The starting design is a 92-residue minibinder that lays its first and third helices against a predicted transcriptional regulator with C-terminal CBS domains from Eggerthellaceae. The target sequence may be just one domain of that protein.

Target: MANNVGQTASASHAALDSRNEASVILGRNVTRLRKQAKITKQKFALMVDVGRPFLNRIENGTADPRLSVILRLAEALETTPQELLTDPGEAPVQNAPKRHARLI

Starting design: GDRELLREAERYILELNRVIRTSADLPAGVRRIRELVAILKRLRDEVERRLRNGEVKDPKLANEFEVEALALRFNIRRGELALAAAARRAAQ

This is the structural model for those sequences.
């Protein structure tokens, strides 16, 4: 930007691209765990009571969901909010629990 | 049949979520949530029974049943949490 006004435009783009690393990590983990459980986006949106467009934004890392939504996502995917917010490149692949396969 | 059971489960899940959003603070809403939780539990038991007994032979349909069982369990718990919240408000 050649002048002060031009820098304002650059700052606005930085602010619009301010989705944090946590939102990107959340979206990647939600997508990965949902697909691992073989749940479609449409079914998952119904299951957790969010709109399909909002789920798309969550999975793309462009949403800033409330804590209550993050808790619902974690519970529905049978994981923890901590696991959803942990970079998958640093965490081992998490198997879905099979706790009720045999309790005898 | 099997598809009708899945459609029924989804219909009641949608109603439960709607009642929780719109009416959980009303006595009629609490009564309906209690009824819906009972319905979802019966549907979960039947979905899981058909899976356990090998009655769902098509592997793609069996996966849909497994996903539906997960959805039913999640929403049963959601309804139970809503009922517990209502009980706490009544005791206050």
């Amino acid at each position: 930007m050649a002048n002060n006004v031009g820098q304002t435009a650059s700052a606005s783009h930085a602010a619009l691209d301010s989705r944090n690393e946590a939102s990107v990590i959340l979206g990647r983990n939600v997508t990965r765990l949902r697909k691992q459980a073989k749940i479609t986006k449409q079914k998952f949106a119904l299951m957790v009571d969010v709109g399909r467009p909002f789920l798309n934004r969550i999975e793309n890392g462009t949403a800033d969901p409330r804590l209550s939504v993050i808790l619902r996502l974690a519970e529905a995917l049978e994981t923890t909010p901590q696991e959803l917010l942990t970079d998958p490149g640093e965490a081992p692949v998490q198997n879905a629990p099979k706790r009720h396969a045999r309790l005898i | 049949g099997d598809r009708e059971l899945l459609r029924e489960a989804e219909r009641y899940i949608l109603e439960l979520n709607r009642v929780i959003r719109t009416s959980a603070d009303l006595p009629a809403g609490v009564r309906r949530i209690r009824e819906l939780v009972a319905i979802l539990k019966r549907l979960r038991d039947e979905v899981e029974r058909r899976l356990r007994n090998g009655e769902v032979k098509d592997p793609k349909l069996a996966n849909e049943f497994e996903v539906e069982a997960l959805a039913l369990r999640f929403n049963i718990r959601r309804g139970e949490l809503a009922l517990a919240a209502a009980a706490r408000r009544a005791a206050q």

From the binder's third helix, Val67, Leu70, Ala71 and Phe74 cover a largely nonpolar patch that includes target Ile39, Met47 and Ala76, while the first helix runs past target Leu46. Around this patch, the binder forms salt bridges to target Lys43, Asp49 and Glu75. All structures and mutation effects here come from computational assessment of the interface, not from experiment.

## R73E and F74G

What happens when R73E and F74G enter the third helix together?

Predicted binding is greatly reduced, and the variant cannot be placed reliably. Binder Arg73 has no steady partner, but Phe74 lies against target Met47, Val48, Arg72, Glu75 and Ala76. Glycine removes that ring and may loosen the helix, though the charge reversal could also contribute.

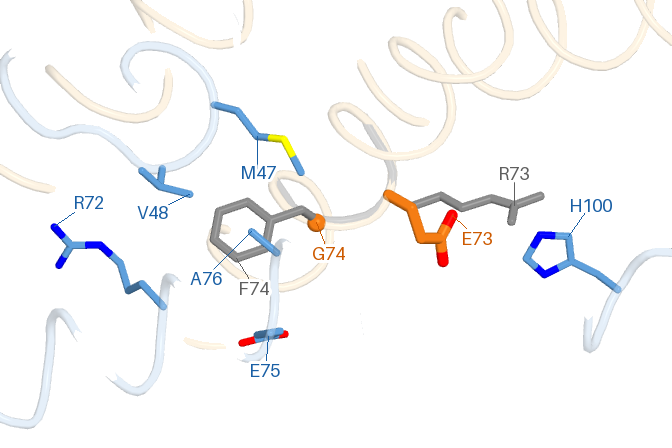
F74G and R73E, laid onto the parent pose near target Met47, Glu75 and Ala76, with old side chains gray, new ones orange and target residues blue. These views use one predicted model apiece and draw its polar contacts as dashes; the text goes by what most predictions agree on, which may be fewer bonds.

## N17Q

Does the longer amide of N17Q matter?

Yes, predicted binding is improved. In the first helix, Asn17 rests against target Asp49. Gln17 keeps that contact and hydrogen-bonds to the backbone of target Leu46 and Met47, probably thanks to its extra reach. Although binder Arg78 loses its salt bridge to target Asp49, N17Q joins the parent sequence, the running best on which each variant is built.

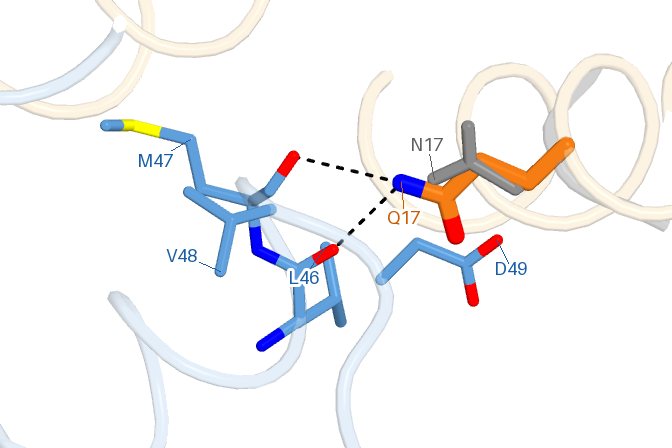
N17Q beside target Leu46, Met47, Val48 and Asp49.

## E10R and R78K

How do E10R and R78K fare as a pair?

They are predicted to be very harmful, leaving no dependable pose. In the parent sequence, binder Glu10 pairs with target Lys43, and binder Arg78 with target Glu75. Lysine preserves the charge at 78, whereas Arg10 would face another positive residue. Repulsion is a plausible cause, but neither mutation is tested alone.

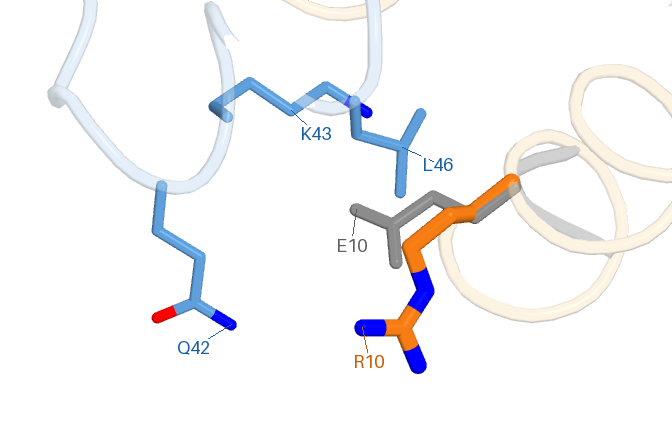
E10R, laid onto the parent pose near target Gln42, Lys43 and Leu46.

## L70R

What does trading a nonpolar side chain for a charged one in L70R do?

It improves predicted binding and is carried forward. Binder Leu70 touches target Met47. Arg70 retains this contact, reaches target Ile39, hydrogen-bonds to the backbone of target Ala76 and forms a salt bridge with target Glu78. Arginine seems to suit this border, with its stem on nonpolar surface and its tip among polar groups.

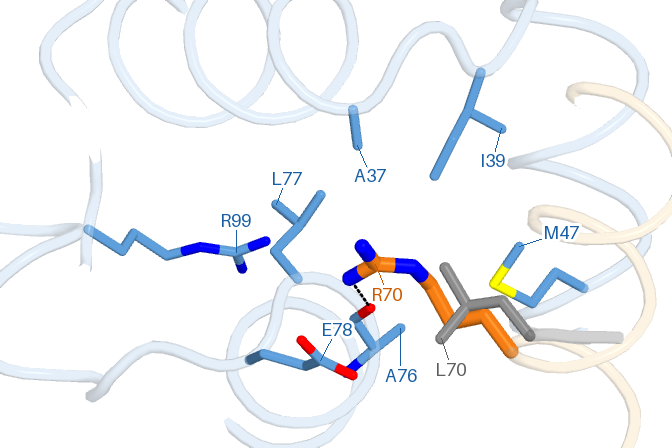
L70R among target Ile39, Met47, Ala76 and Glu78.

## I13Y

What does an aromatic ring bring to the first helix in I13Y?

Predicted binding is essentially unchanged. Binder Ile13 only grazes target Leu46, while Tyr13 hydrogen-bonds to target Lys43 and meets Met47. Losses elsewhere, including the contact between binder Glu10 and target Leu46, may cancel these gains. The parent sequence keeps Ile13.

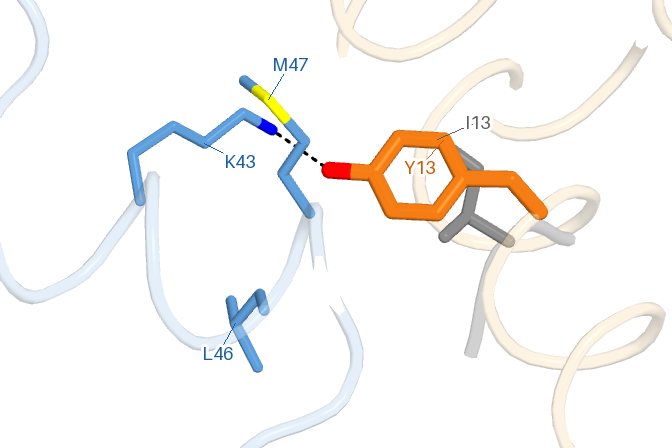
I13Y near target Lys43, Leu46 and Met47.

## R70V and F74Y

What follows from combining R70V with F74Y?

Predicted binding is sharply reduced, and the placement becomes uncertain. Valine cannot reproduce binder Arg70's polar bonds to target Ala76 and Glu78, and tyrosine adds a hydroxyl to a ring already surrounded by target residues. Either could be responsible.

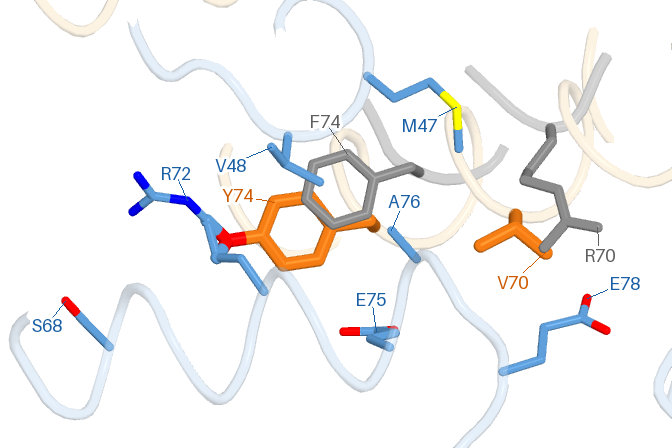
F74Y and R70V near target Met47, Arg72, Ala76 and Glu78.

## R70Q and F74W

And if the same positions take R70Q and F74W?

This pair is also predicted to be very harmful, with no trustworthy pose. Glutamine lacks the charge to pair with target Glu78, and tryptophan may crowd the surface around target Met47 and Ala76. Their effects cannot be separated.

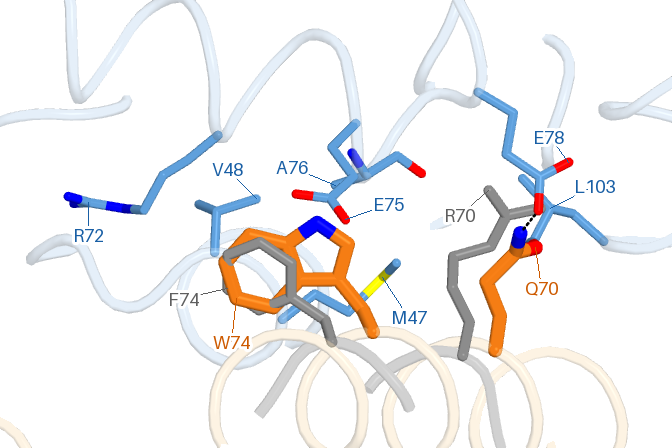
F74W and R70Q near target Met47, Glu75, Ala76 and Glu78.

## N63W and F74S

How does the binder respond to N63W with F74S?

Its predicted binding is much reduced. Binder Trp63 lies against target Ala37 and Lys38, and its backbone hydrogen bond goes to Ala37, whereas that of Asn63 goes to Lys38. Binder Ser74 merely brushes target Met47 and Glu75. Uncovering the patch beneath the phenylalanine probably costs something, though both mutations may contribute.

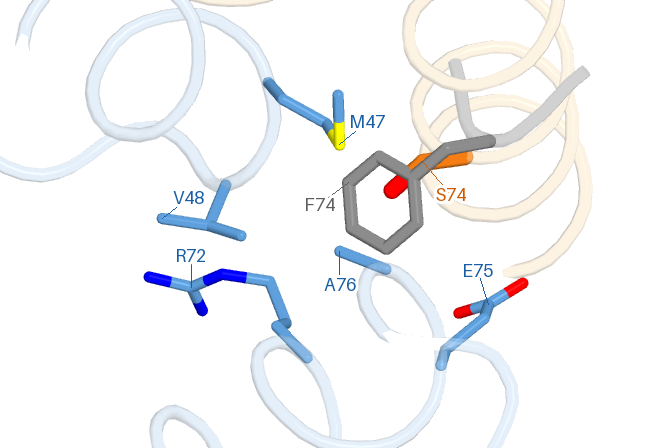
F74S facing target Met47, Val48, Arg72, Glu75 and Ala76.

## R70K

Can lysine stand in for arginine in R70K?

The swap is predicted to be harmless but brings no gain, so Arg70 stays. Binder Lys70 hardly reaches target Met47 and lacks arginine's bonds to target Ala76 and Glu78. The contacts do not explain this tolerance. Perhaps a positive charge in the area matters more than the exact bonds.

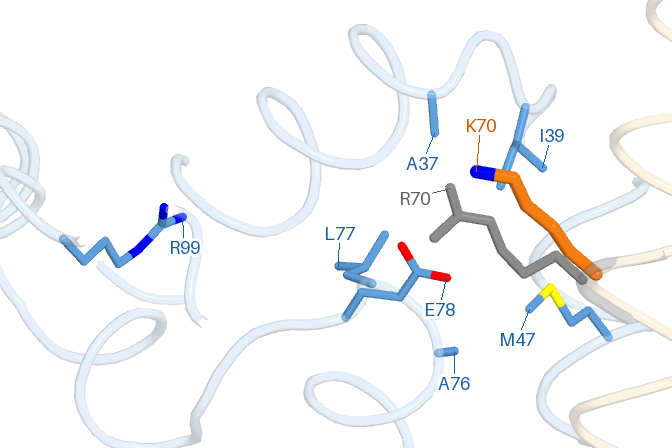
R70K near target Ile39, Met47, Ala76 and Glu78.

## N63W

What does N63W do by itself?

It reduces predicted binding. Like Asn63, binder Trp63 hydrogen-bonds to the backbone of target Lys38, and it also touches Ala37. Farther along, however, binder Arg70, Arg73 and Arg77 lose contacts with target Met47, Glu78 and Glu75, respectively. The bulky ring may shift how the helix sits.

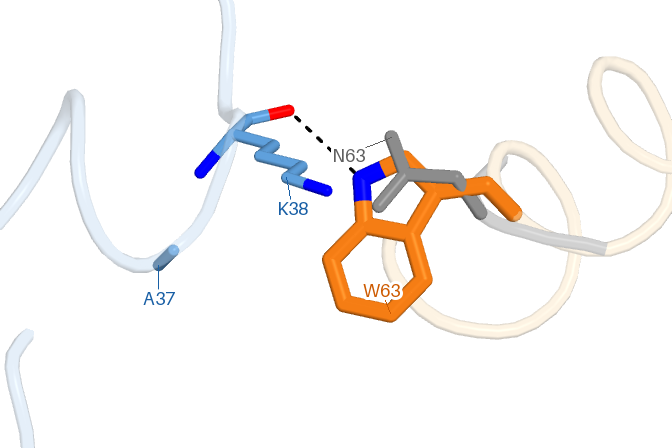
N63W beside target Ala37 and Lys38.

## R21N and V67I

Where do R21N and V67I leave the design?

Predicted binding is reduced. Binder Arg21's salt bridge with target Asp49 becomes a hydrogen bond from neutral Asn21. Binder Ile67 meets target Ile39 and Lys43 as valine does, but nearby binder Asn63 loses its hydrogen bond to target Lys38. Lost charge, added bulk or both could be the cause.

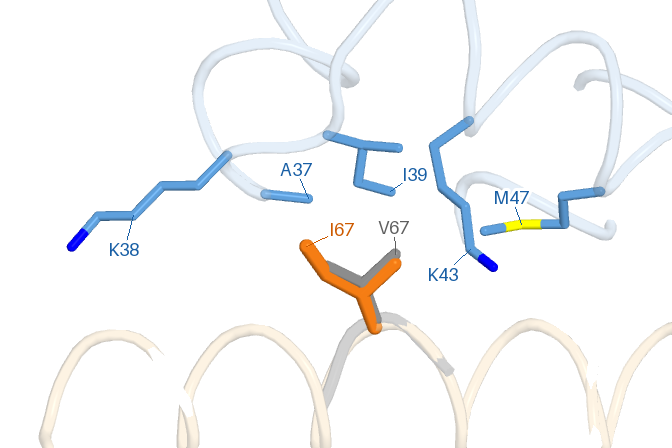
V67I near target Lys38, Ile39 and Lys43.

## F74A and L81R

What comes of pairing F74A with L81R?

The pair is predicted to be helpful, and both mutations enter the parent sequence. Of Phe74's broad footprint, binder Ala74 keeps only target Ala76. Binder Leu81 has no steady partner, but Arg81 lies against target Leu71 and forms a salt bridge with target Glu75, which binder Arg77 gives up. Binder Arg70 also gains a hydrogen bond to the backbone of target Leu77.

The ring is therefore dispensable in this setting. Alanine favors helices more than glycine or serine does, and Arg81 may compensate for the lost surface, but the improvement belongs to the pair.

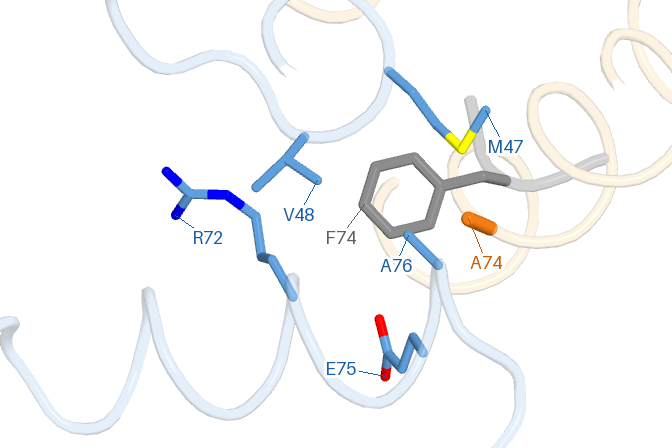
F74A facing target Met47, Val48, Arg72, Glu75 and Ala76.

## R70F

How does an aromatic ring do at position 70, as R70F?

Predicted binding is severely reduced, and no reliable pose emerges. Phenylalanine cannot replace binder Arg70's salt bridge to target Glu78 or its hydrogen bonds to the backbone of target Ala76 and Leu77. Since leucine and lysine both allow a pose in earlier backgrounds, the rigid ring may also fit poorly.

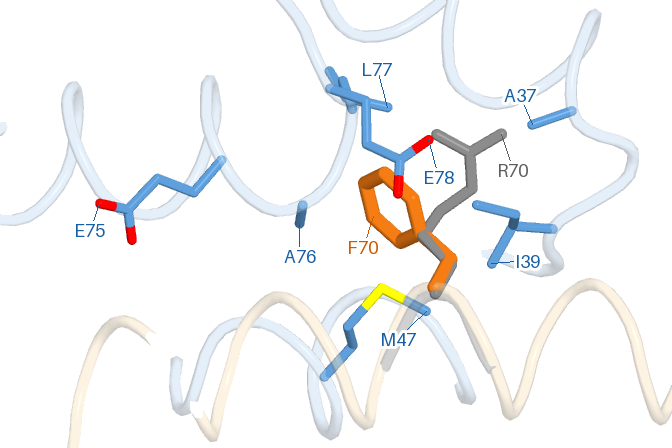
R70F, laid onto the parent pose near target Met47, Ala76, Leu77 and Glu78.

## E10N and A71E

What is the effect of E10N together with A71E?

It is predicted to be very harmful, and the binder's placement is in doubt. Asn10 removes the charge that pairs with target Lys43. Binder Ala71 sits against target Met47, where a larger, charged glutamate would probably be hard to bury. Neither explanation is isolated.

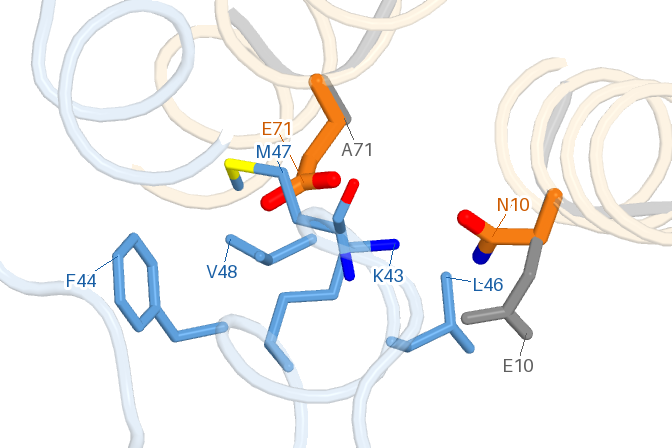
E10N and A71E, laid onto the parent pose near target Lys43, Leu46 and Met47.

## R78W

What happens when R78W replaces a charge with a large ring?

Predicted binding is reduced. Binder Arg78 forms a salt bridge with target Asp49 while lying close to the like-charged target Arg72. Trp78 touches both but is neutral. The lost attraction apparently outweighs any relief from repulsion.

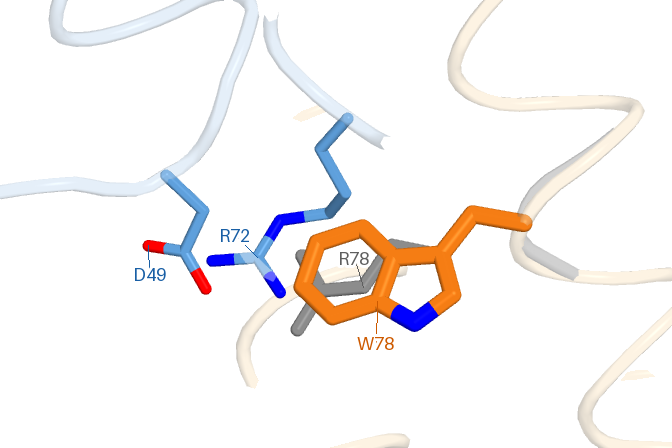
R78W near target Asp49 and Arg72, with the parent binder laid onto the variant's pose.

## R81E

Does reversing the charge with R81E make a difference?

Yes, predicted binding is greatly reduced. Binder Arg81 engages target Leu71 and Glu75, whereas Glu81 holds no steady contact, probably because Glu75 repels it. Binder Arg77 resumes its salt bridge to that glutamate, but binder Arg70 and Ala74 lose contacts nearer the center.

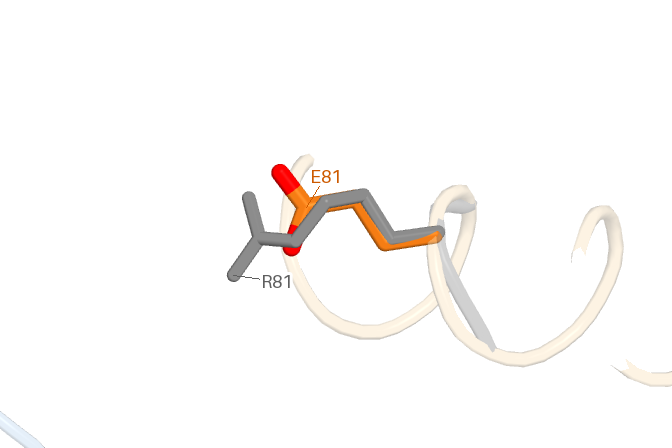
R81E, with the parent binder laid onto the variant's pose and no target residue near enough to draw.

## R77M

How does the neutral side chain of R77M fare?

It is predicted to be harmless, with no clear benefit. Binder Arg77 only skims target Glu75, while Met77 rests against it. With binder Arg81 supplying the salt bridge, a charge at 77 seems unnecessary. The parent sequence keeps Arg77.

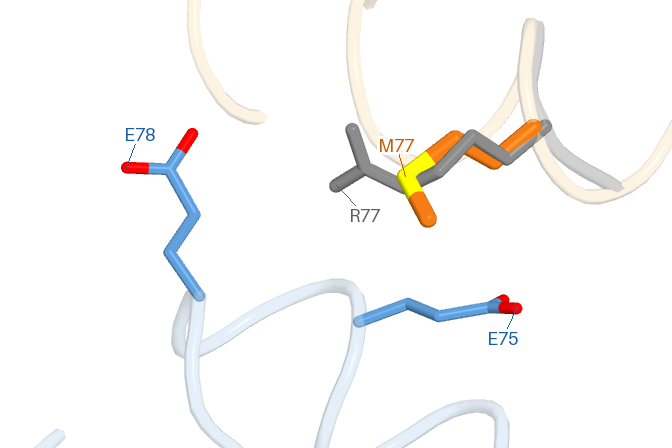
R77M near target Glu75 and Glu78.

## The resulting design

The best design carries N17Q, L70R, F74A and L81R, and its predicted binding is greatly improved over the start.

Final sequence: GDRELLREAERYILELQRVIRTSADLPAGVRRIRELVAILKRLRDEVERRLRNGEVKDPKLANEFEVEARALRANIRRGERALAAAARRAAQ

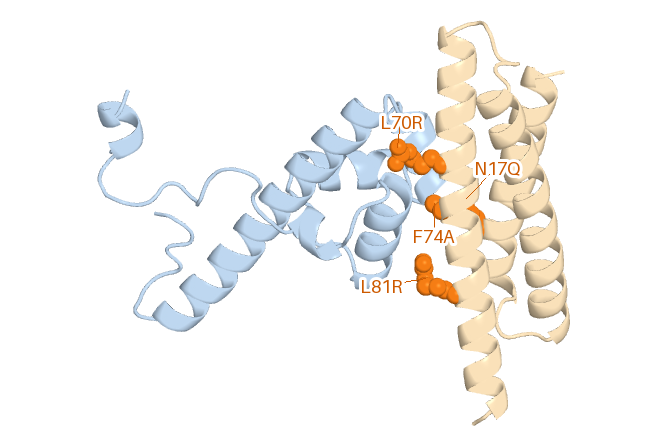
The final complex, with the target pale blue, the binder pale orange and side chains that differ from the start as orange spheres.

## What does this target want from a binder?

The predictions favor a compact nonpolar center bordered by complementary charges. Binder Leu14, Val67, Ala71 and Ala74 cover target Leu46, Ile39, Met47 and Ala76, respectively. The amides of binder Gln17, Asn63 and Asn75 bond to the target backbone, with glutamine preferred over asparagine at 17.

At the rim, binder Glu10 and Glu68 meet target Lys43. Positive side chains face the target's acids: binder Arg21 and Arg78 at Asp49, Arg70 and Arg73 at Glu78, and Arg81 at Glu75. Where tried, lysine at binder position 70, tyrosine at 13 and methionine at 77 are tolerated.

The predictions disfavor tryptophan at binder positions 63 and 78, phenylalanine at 70 and a negative charge at 81. Paired mutations suggest, less firmly, keeping the charges at 10 and 21 and a small nonpolar residue at 71. At 74, they favor alanine accompanied by Arg81, while glycine, serine, tyrosine and tryptophan appear only in pairs with much lower predicted binding.